# Substitutions in a nanobody directed at a PTS EIIB type-4 domain

The target is a PTS EIIB type-4 domain-containing protein, from a family that relays phosphate during bacterial sugar uptake. The modelled site combines a largely hydrophobic helical face with neighbouring loops that carry charged side chains.

Target sequence: MAISFLRIDDRLIHGQMAASWIGSSPCDGIVVVDDDAAANEIQKKVLLSILPSVKTWVFSISEATEKLPKVIESQKQYYVVVRSASALNRLAGQIPQLLKARSKVNVGPLSKRADAIAVNKGQSIVPEEIPAFRQLAGLGFSIEFRLLPDTVAVSWESVAKKLAG

Starting nanobody (VHH) sequence: QVQLQESGGGLVQAGGSLRLSCTTSGFTMRDWFLSWFRQAPGEEREFVGAIVIRYDITDYADSVKGRFTISRDNAKNTFYLQMNSLKTEDTAVYYCAAIGLYDFLRGGGYSYWGQGTQVTVSS

This is the structural model for those sequences.
């Protein structure tokens, strides 16, 4: 409802992909939650500039703990973006109402590393993030790897099955 | 191949001015995070300032703010560091550095560095 899109993206905002998702679901603004970006003034300025027609906020996890409960109660619809599954776990641990407000998590493209595990066309996960994805799923988040609104989605459940066997 | 080359270093008296150039090749500057760093002997490399041409953003270290200015000439594939009101503390080897904008947002380290140019400020 108040969180219309919850996304993991290691770039935080990727202009072409964010624009595509905004066209497919309601967005009154984007809330980026990332400790490093919130502390880095020029990184923050860049993030605020990528989609100039869309209001964007950049919070640390500490700031988000105070601000996101108010977002959850809002009549407006916000995109919430974090850098990683690990970061989302930390955020969810600080904001118990987050899961109820938005259980569906979209995962964007992740960095290309030699040891990354392919999970969908143009998408991979790094091995050290596997426990974080398992933890999110165990909390009740519904995790979906989907590059663009019109592309094929792969569930974490499907990925986890392949990793086990 | 991506290359960066600094020029314009030298000896200058305190209170003076100097302009450094970083000539780039092998990429379009507009889509990159472009920076100046400096390193005095026995010290760690220190951020001086940066420019993001696509969004017309500049930022500077507190120690140089108000005295140093970054600019560019896109036709020459060159960005500059104008250093005014120089102090002896500004004595260092100055490096230009570059990282792709999306790699920067991902938290990556600078991918390319120049060889450095010496700036010496005498009292």
């Amino acid at each position: 409802m108040a969180i219309s899109f919850l996304r993991i993206d290691d770039r935080l905002i990727h202009g072409q992909m964010a624009a595509s998702w905004i066209g497919s679901s309601p967005c009154d603004g984007i809330v980026v939650v990332d400790d490093d970006a919130a502390a880095n003034e020029i990184q923050k300025k860049v993030l605020l500039s990528i989609l100039p027609s869309v209001k964007t906020w950049v919070f640390s996890i500490s700031e988000a703990t105070e601000k996101l409960p108010k977002v959850i109660e809002s009549q407006k619809q916000y995109y919430v973006v974090v850098r990683s599954a690990s970061a989302l776990n930390r955020l969810a641990g600080q904001i118990p109402q987050l899961l109820k407000a938005r259980s569906k998590v979209n995962v964007g493209p992740l960095s290309k590393r030699a040891d990354a595990i392919a999970v969908n066309k143009g998408q991979s996960i790094v091995p050290e993030e596997i426990p974080a994805f398992r933890q999110l799923a165990g909390l009740g988040f519904s995790i979906e790897f989907r590059l663009l609104p019109d592309t094929v989605a792969v569930s974490w459940e499907s990925v986890a099955k392949k990793l086990a066997g | 191949q991506v290359q960066l080359q600094e020029s314009g270093g030298g000896l200058v008296q305190a209170g003076g001015s100097l302009r450094l150039s970083c000539t780039t090749s092998g990429f379009t500057m507009r889509d990159w995070f472009l920076s100046w760093f400096r390193q005095a002997p026995g010290e760690e490399r220190e951020f001086v300032g940066a420019i993001v041409i696509r969004y017309d953003i500049t930022d500077y270290a507190d120690s140089v703010k108000g005295r140093f200015t970054i600019s560019r000439d896109n036709a020459k594939n060159t960005f500059y560091l104008q250093m005014n009101s120089l102090k002896t503390e500004d004595t260092a080897v100055y490096y230009c550095a570059a990282i792709g904008l999306y790699d920067f947002l991902r938290g990556g380290g600078y991918s390319y560095w120049g060889q450095g140019t010496q700036v010496t400020v005498s009292s």

The helical face includes target I42, V46, L47 and I50, and the loops contribute D10, R11, H14 and R83. All structures and binding changes here are computed predictions rather than measurements. Each step modifies the current lead, the best design so far, and is compared with it.

## Step 1: Y55G + Y102D

Binder Y55 in CDR2 rests on target V46, S49 and I50, while Y102 in CDR3 lies against target R11 and H14. With both substitutions, the nanobody is predicted to end up binding worse. No reliable pose emerges. Losing two aromatic rings probably costs packing at both helix and loops, but their effects cannot be separated.

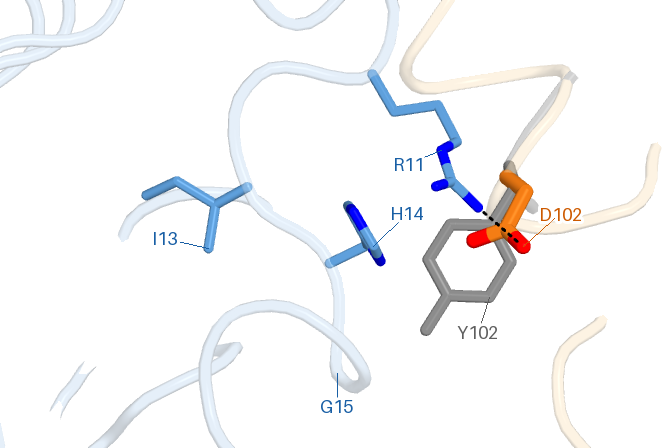
Y102D, with the old side chain in gray, the new one in orange and target R11, I13, H14 and G15 in blue. Only one of the repeated predictions is pictured each time, with dashes for its possible hydrogen bonds; the text goes by what most predictions agree on, which may be fewer bonds.

## Step 2: R106K

Binder R106 in CDR3 forms a salt bridge with target D10 and lies against target R11, close to its like charge. In a word, the prediction for R106K is worse. The variant cannot be placed with confidence. Lysine keeps the positive charge, so arginine's reach or its flat, hydrogen-bonding guanidinium group may also matter.

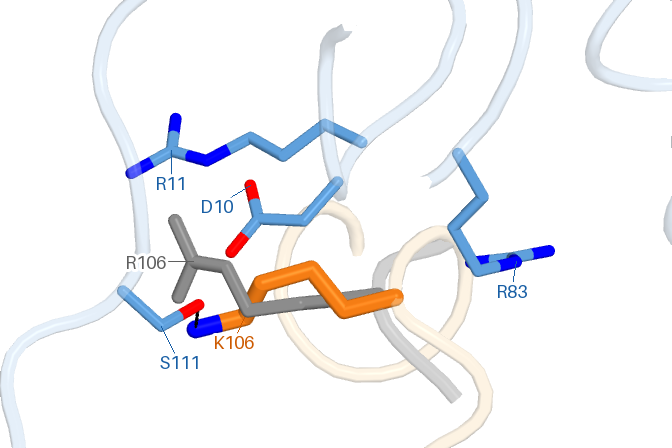
R106K beside target D10, R11, R83 and S111.

## Step 3: R106W

The same arginine, paired with target D10, now becomes tryptophan. On a computed reading, R106W seems to hurt binding. Its pose is uncertain, but a bulky neutral ring cannot form the salt bridge and presumably suits this charged patch poorly.

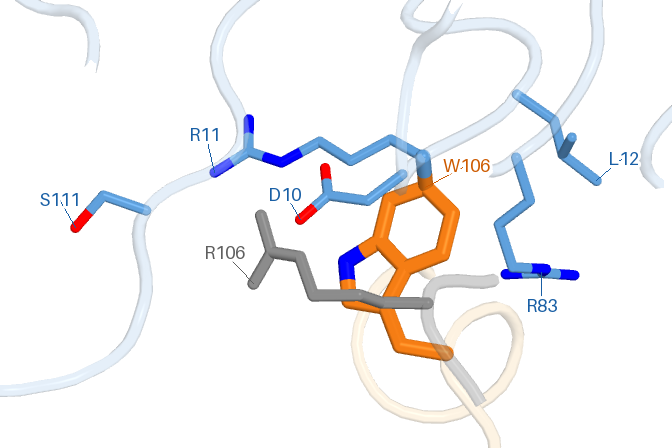
R106W among target D10, R11, L12, R83 and S111.

## Step 4: L105Q

Binder L105 in CDR3 nestles against target Q43, V46 and L47 and makes a backbone hydrogen bond to target R83. If tested, L105Q is expected to come out behind the current lead. The complex is not confidently modelled, and a polar amide is probably costly to bury here. The starting design remains the current lead.

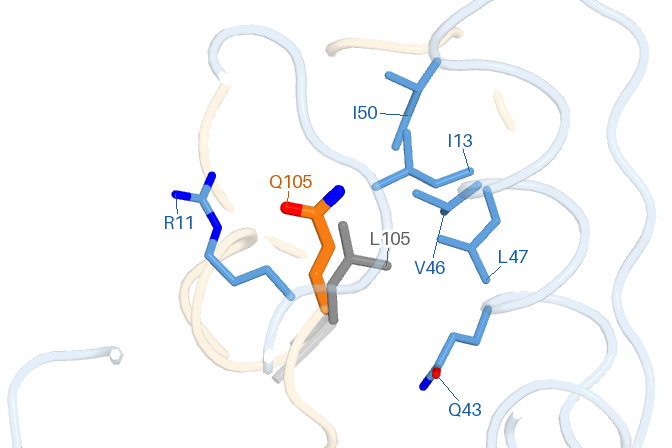
L105Q with target R11, I13, Q43, V46, L47 and I50.

## Step 5: T28N + L101I

Binder T28 in CDR1 has no persistent target contact, whereas L101 in CDR3 leans on target V46. According to the prediction, T28N + L101I makes the binder better at holding the target, and both substitutions are carried forward.

N28 likewise makes no lasting contact and I101 only grazes target V46, but binder Y102 gains a hydrogen bond to the backbone of target G15. The β-branched isoleucine might help position its neighbour, although neither substitution can be credited alone.

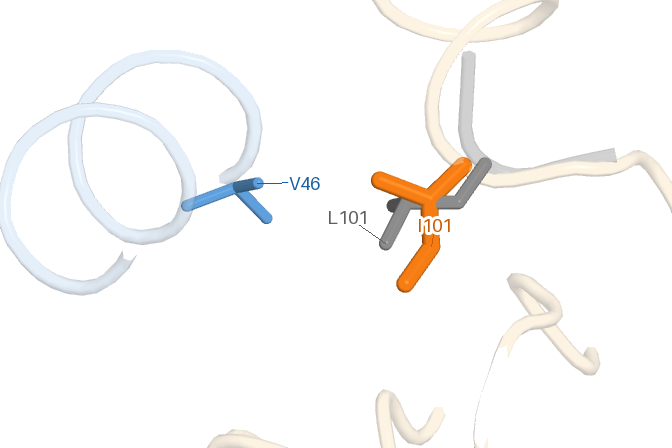
L101I beside target V46.

## Step 6: F104G

Binder F104 in CDR3 covers target I42 and Q43. Following F104G, the modelled complex shows impaired binding. G104 makes a backbone hydrogen bond to target Q43, binder F33 picks up contacts with target Q43 and V46, and binder V52 meets target I42. These apparently do not compensate for the missing ring, and glycine may also loosen the loop. F104 is retained.

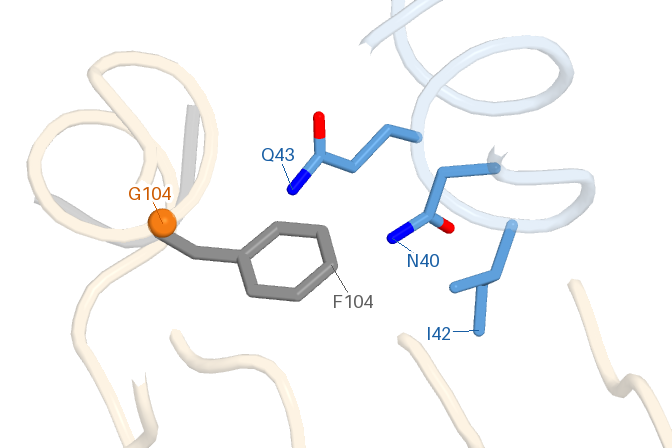
F104G with target N40, I42 and Q43.

## Step 7: I57T

Binder I57 in CDR2 sits against target I42, K45 and V46. As for I57T, the nanobody ends up with far worse predicted binding. No dependable pose is obtained. Threonine preserves the β-branch but is smaller and more polar, which suggests that this part of the helix needs hydrophobic cover.

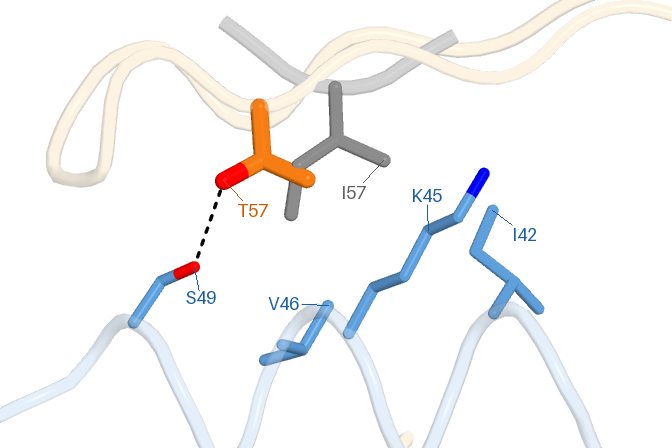
I57T with target I42, K45, V46 and S49.

## Step 8: L105F

Phenylalanine replaces the CDR3 leucine that contacts target Q43, V46 and L47. Put briefly, the computed outcome is far worse. The binding geometry is left uncertain. Taken with L105Q, this implies that the position depends on both hydrophobicity and shape, and that a rigid ring may not fit.

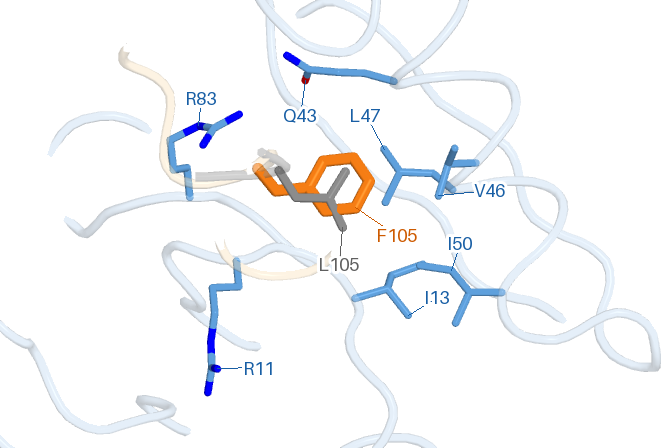
L105F among target R11, I13, Q43, V46, L47, I50 and R83.

## Step 9: G108L

Binder G108 lies in CDR3 without any sustained target contact. At a glance, G108L seems to help modelled binding, and it joins the current lead. L108 does not engage the target either, so contacts do not explain the gain. Reduced loop flexibility is one possibility.

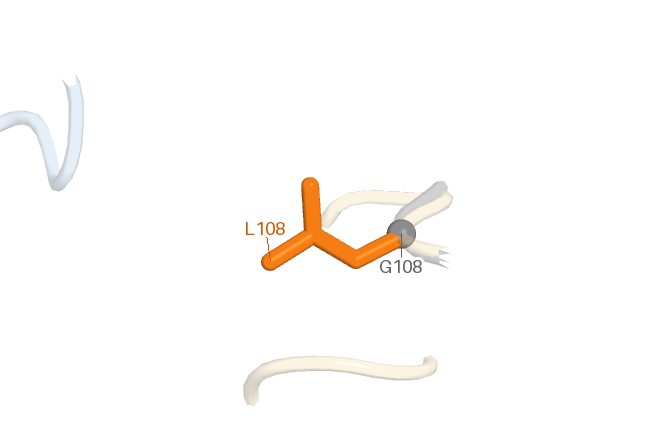
G108L, with no target residue close enough to be drawn.

## Step 10: R106Q

In the current lead, binder R106 still pairs with target D10, near the positive charges of target R11 and K112. In a test, R106Q would be expected to fall far behind.

Q106 stays against target D10 and R11, hydrogen-bonds to D10 and makes a backbone hydrogen bond to target R83. However, the salt bridge disappears, as does a backbone hydrogen bond from binder F104 to target Q43. Relief from like-charge repulsion apparently does not repay these losses.

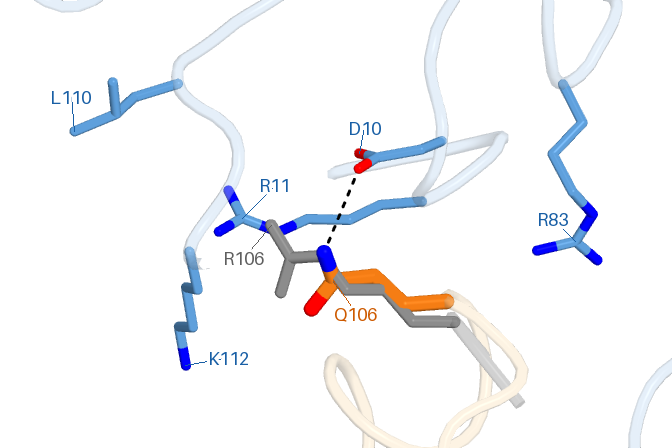
R106Q with target D10, R11, R83, L110 and K112.

## Step 11: Y102N

Binder Y102 lies against target R11 and H14 and hydrogen-bonds to the backbone of target G15. The prediction is that Y102N makes the nanobody far worse at holding the target. The variant has no trustworthy pose. Asparagine, like the aspartate in step 1, is probably too short to reproduce the ring's packing and the hydroxyl's reach.

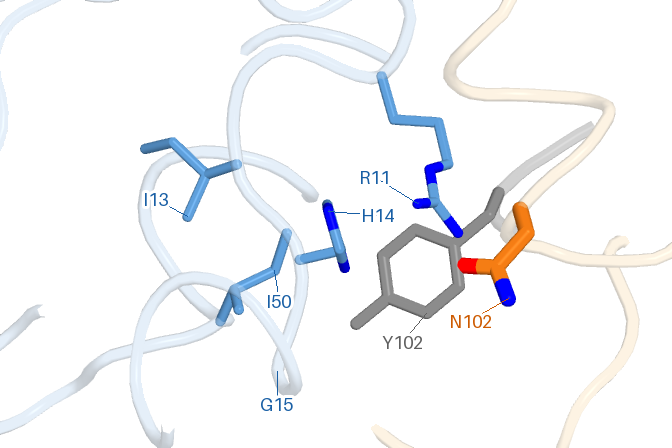
Y102N with target R11, I13, H14, G15 and I50.

## Step 12: G109P

Binder G109 follows L108 in CDR3 and has no regular partner on the target. After G109P, the complex shows improved computed binding, and the proline is kept. P109 also lacks a lasting contact, so there is no direct explanation at the interface. Proline restricts the backbone and may favor the loop's bound shape.

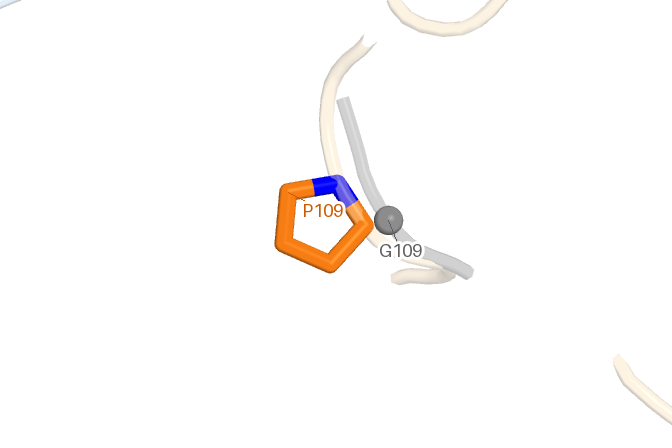
G109P, with no target residue near enough to appear.

## Step 13: F33V

Binder F33 in CDR1 rests on target I42. With F33V, the nanobody is predicted to end up binding better, and this variant becomes the current lead.

V33 has no persistent target contact, but binder framework residue F47 now meets target I42, binder V52 meets target V46, and binder T58 makes a backbone hydrogen bond to target K45. Removing the large ring plausibly lets the surrounding surface settle against the helix.

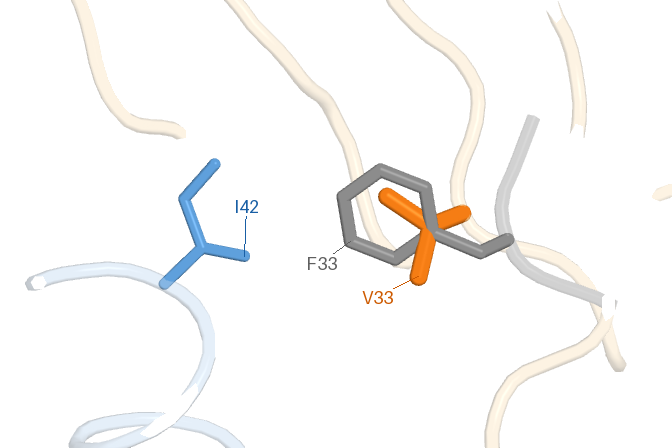
F33V beside target I42.

## Step 14: V52K

Binder V52 in CDR2 now lies against target V46. Summed up briefly, the prediction for V52K is far worse. No clear bound arrangement results. A long, charged lysine is probably hard to accommodate against this nonpolar surface, and valine stays.

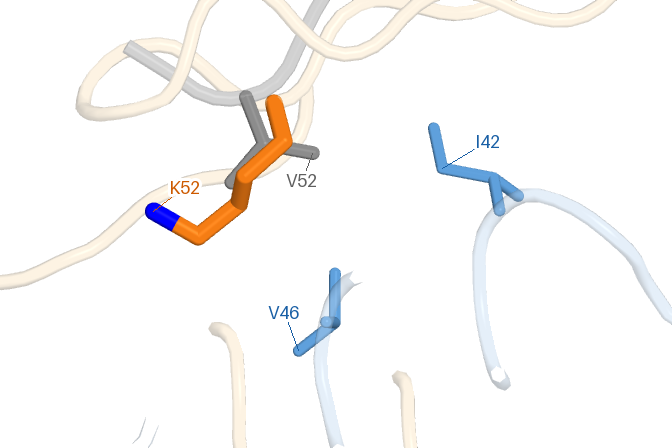
V52K with target I42 and V46.

## Step 15: R106E

This substitution reverses the charge of binder R106, which pairs with target D10, touches target R11 and makes a backbone hydrogen bond to target R83. In short, R106E seems to hurt predicted binding severely.

E106 keeps the backbone bond but sets its negative charge against target D10, and binder F47 loses contact with target I42. Despite the basic residues nearby, the aspartate appears to determine the preferred charge.

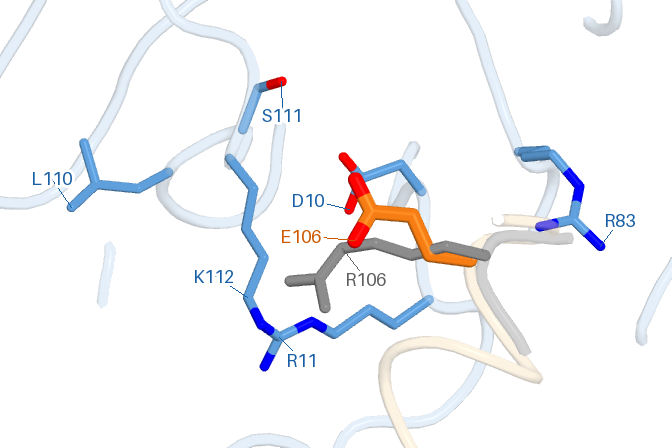
R106E among target D10, R11, R83, L110, S111 and K112.

## Step 16: D59W + R106Y

Binder D59 in CDR2 touches target I42 and forms a salt bridge with target K45, while binder R106 forms one with target D10. If tested, D59W + R106Y is expected to come out far behind the current lead.

W59 lies on target E41, I42 and K45, and Y106 on target D10 and R11, but both salt bridges vanish. Binder V52 and T58 also lose their helix contacts. Aromatic packing seems a poor replacement for charge pairing, although each substitution's share is unknown. Neither is kept.

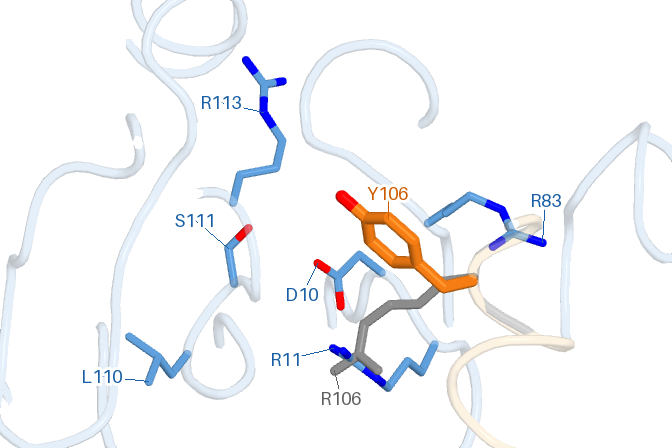
R106Y with target D10, R11, R83, L110, S111 and R113.

## Final design: T28N + F33V + L101I + G108L + G109P

The best design overall is the variant from step 13. Its predicted binding is far better than that of the start, and its interface is modelled with confidence.

Final sequence: QVQLQESGGGLVQAGGSLRLSCTTSGFNMRDWVLSWFRQAPGEEREFVGAIVIRYDITDYADSVKGRFTISRDNAKNTFYLQMNSLKTEDTAVYYCAAIGIYDFLRGLPYSYWGQGTQVTVSS

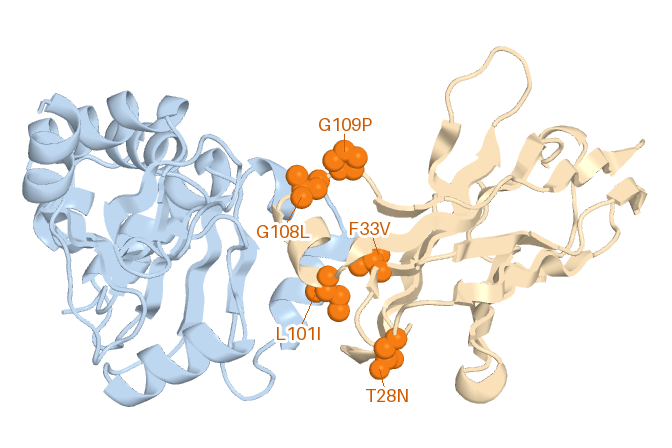
The final complex, with the target in pale blue, the binder in pale orange and side chains that differ from the start as orange spheres.

Along the target helix, the predictions favor well-fitted hydrophobic cover: aliphatic side chains at binder V52, I57 and L105 and an aromatic ring at F104, supported by F47, A50 and Y55. The acidic binder D59 and the backbone of T58 engage target K45. At the target loops, they favor tyrosine at binder position 102, reaching target R11, H14 and G15, and arginine at 106, paired with target D10.

Around these contacts, the predictions prefer valine to phenylalanine at binder position 33, leucine and proline to the glycines at 108 and 109, and N28 with I101 as a pair. They disfavor polar or charged replacements at 52, 57 and 105, a bulky ring at 105, loss of the rings at 102 and 104, and every tested replacement of R106, even lysine.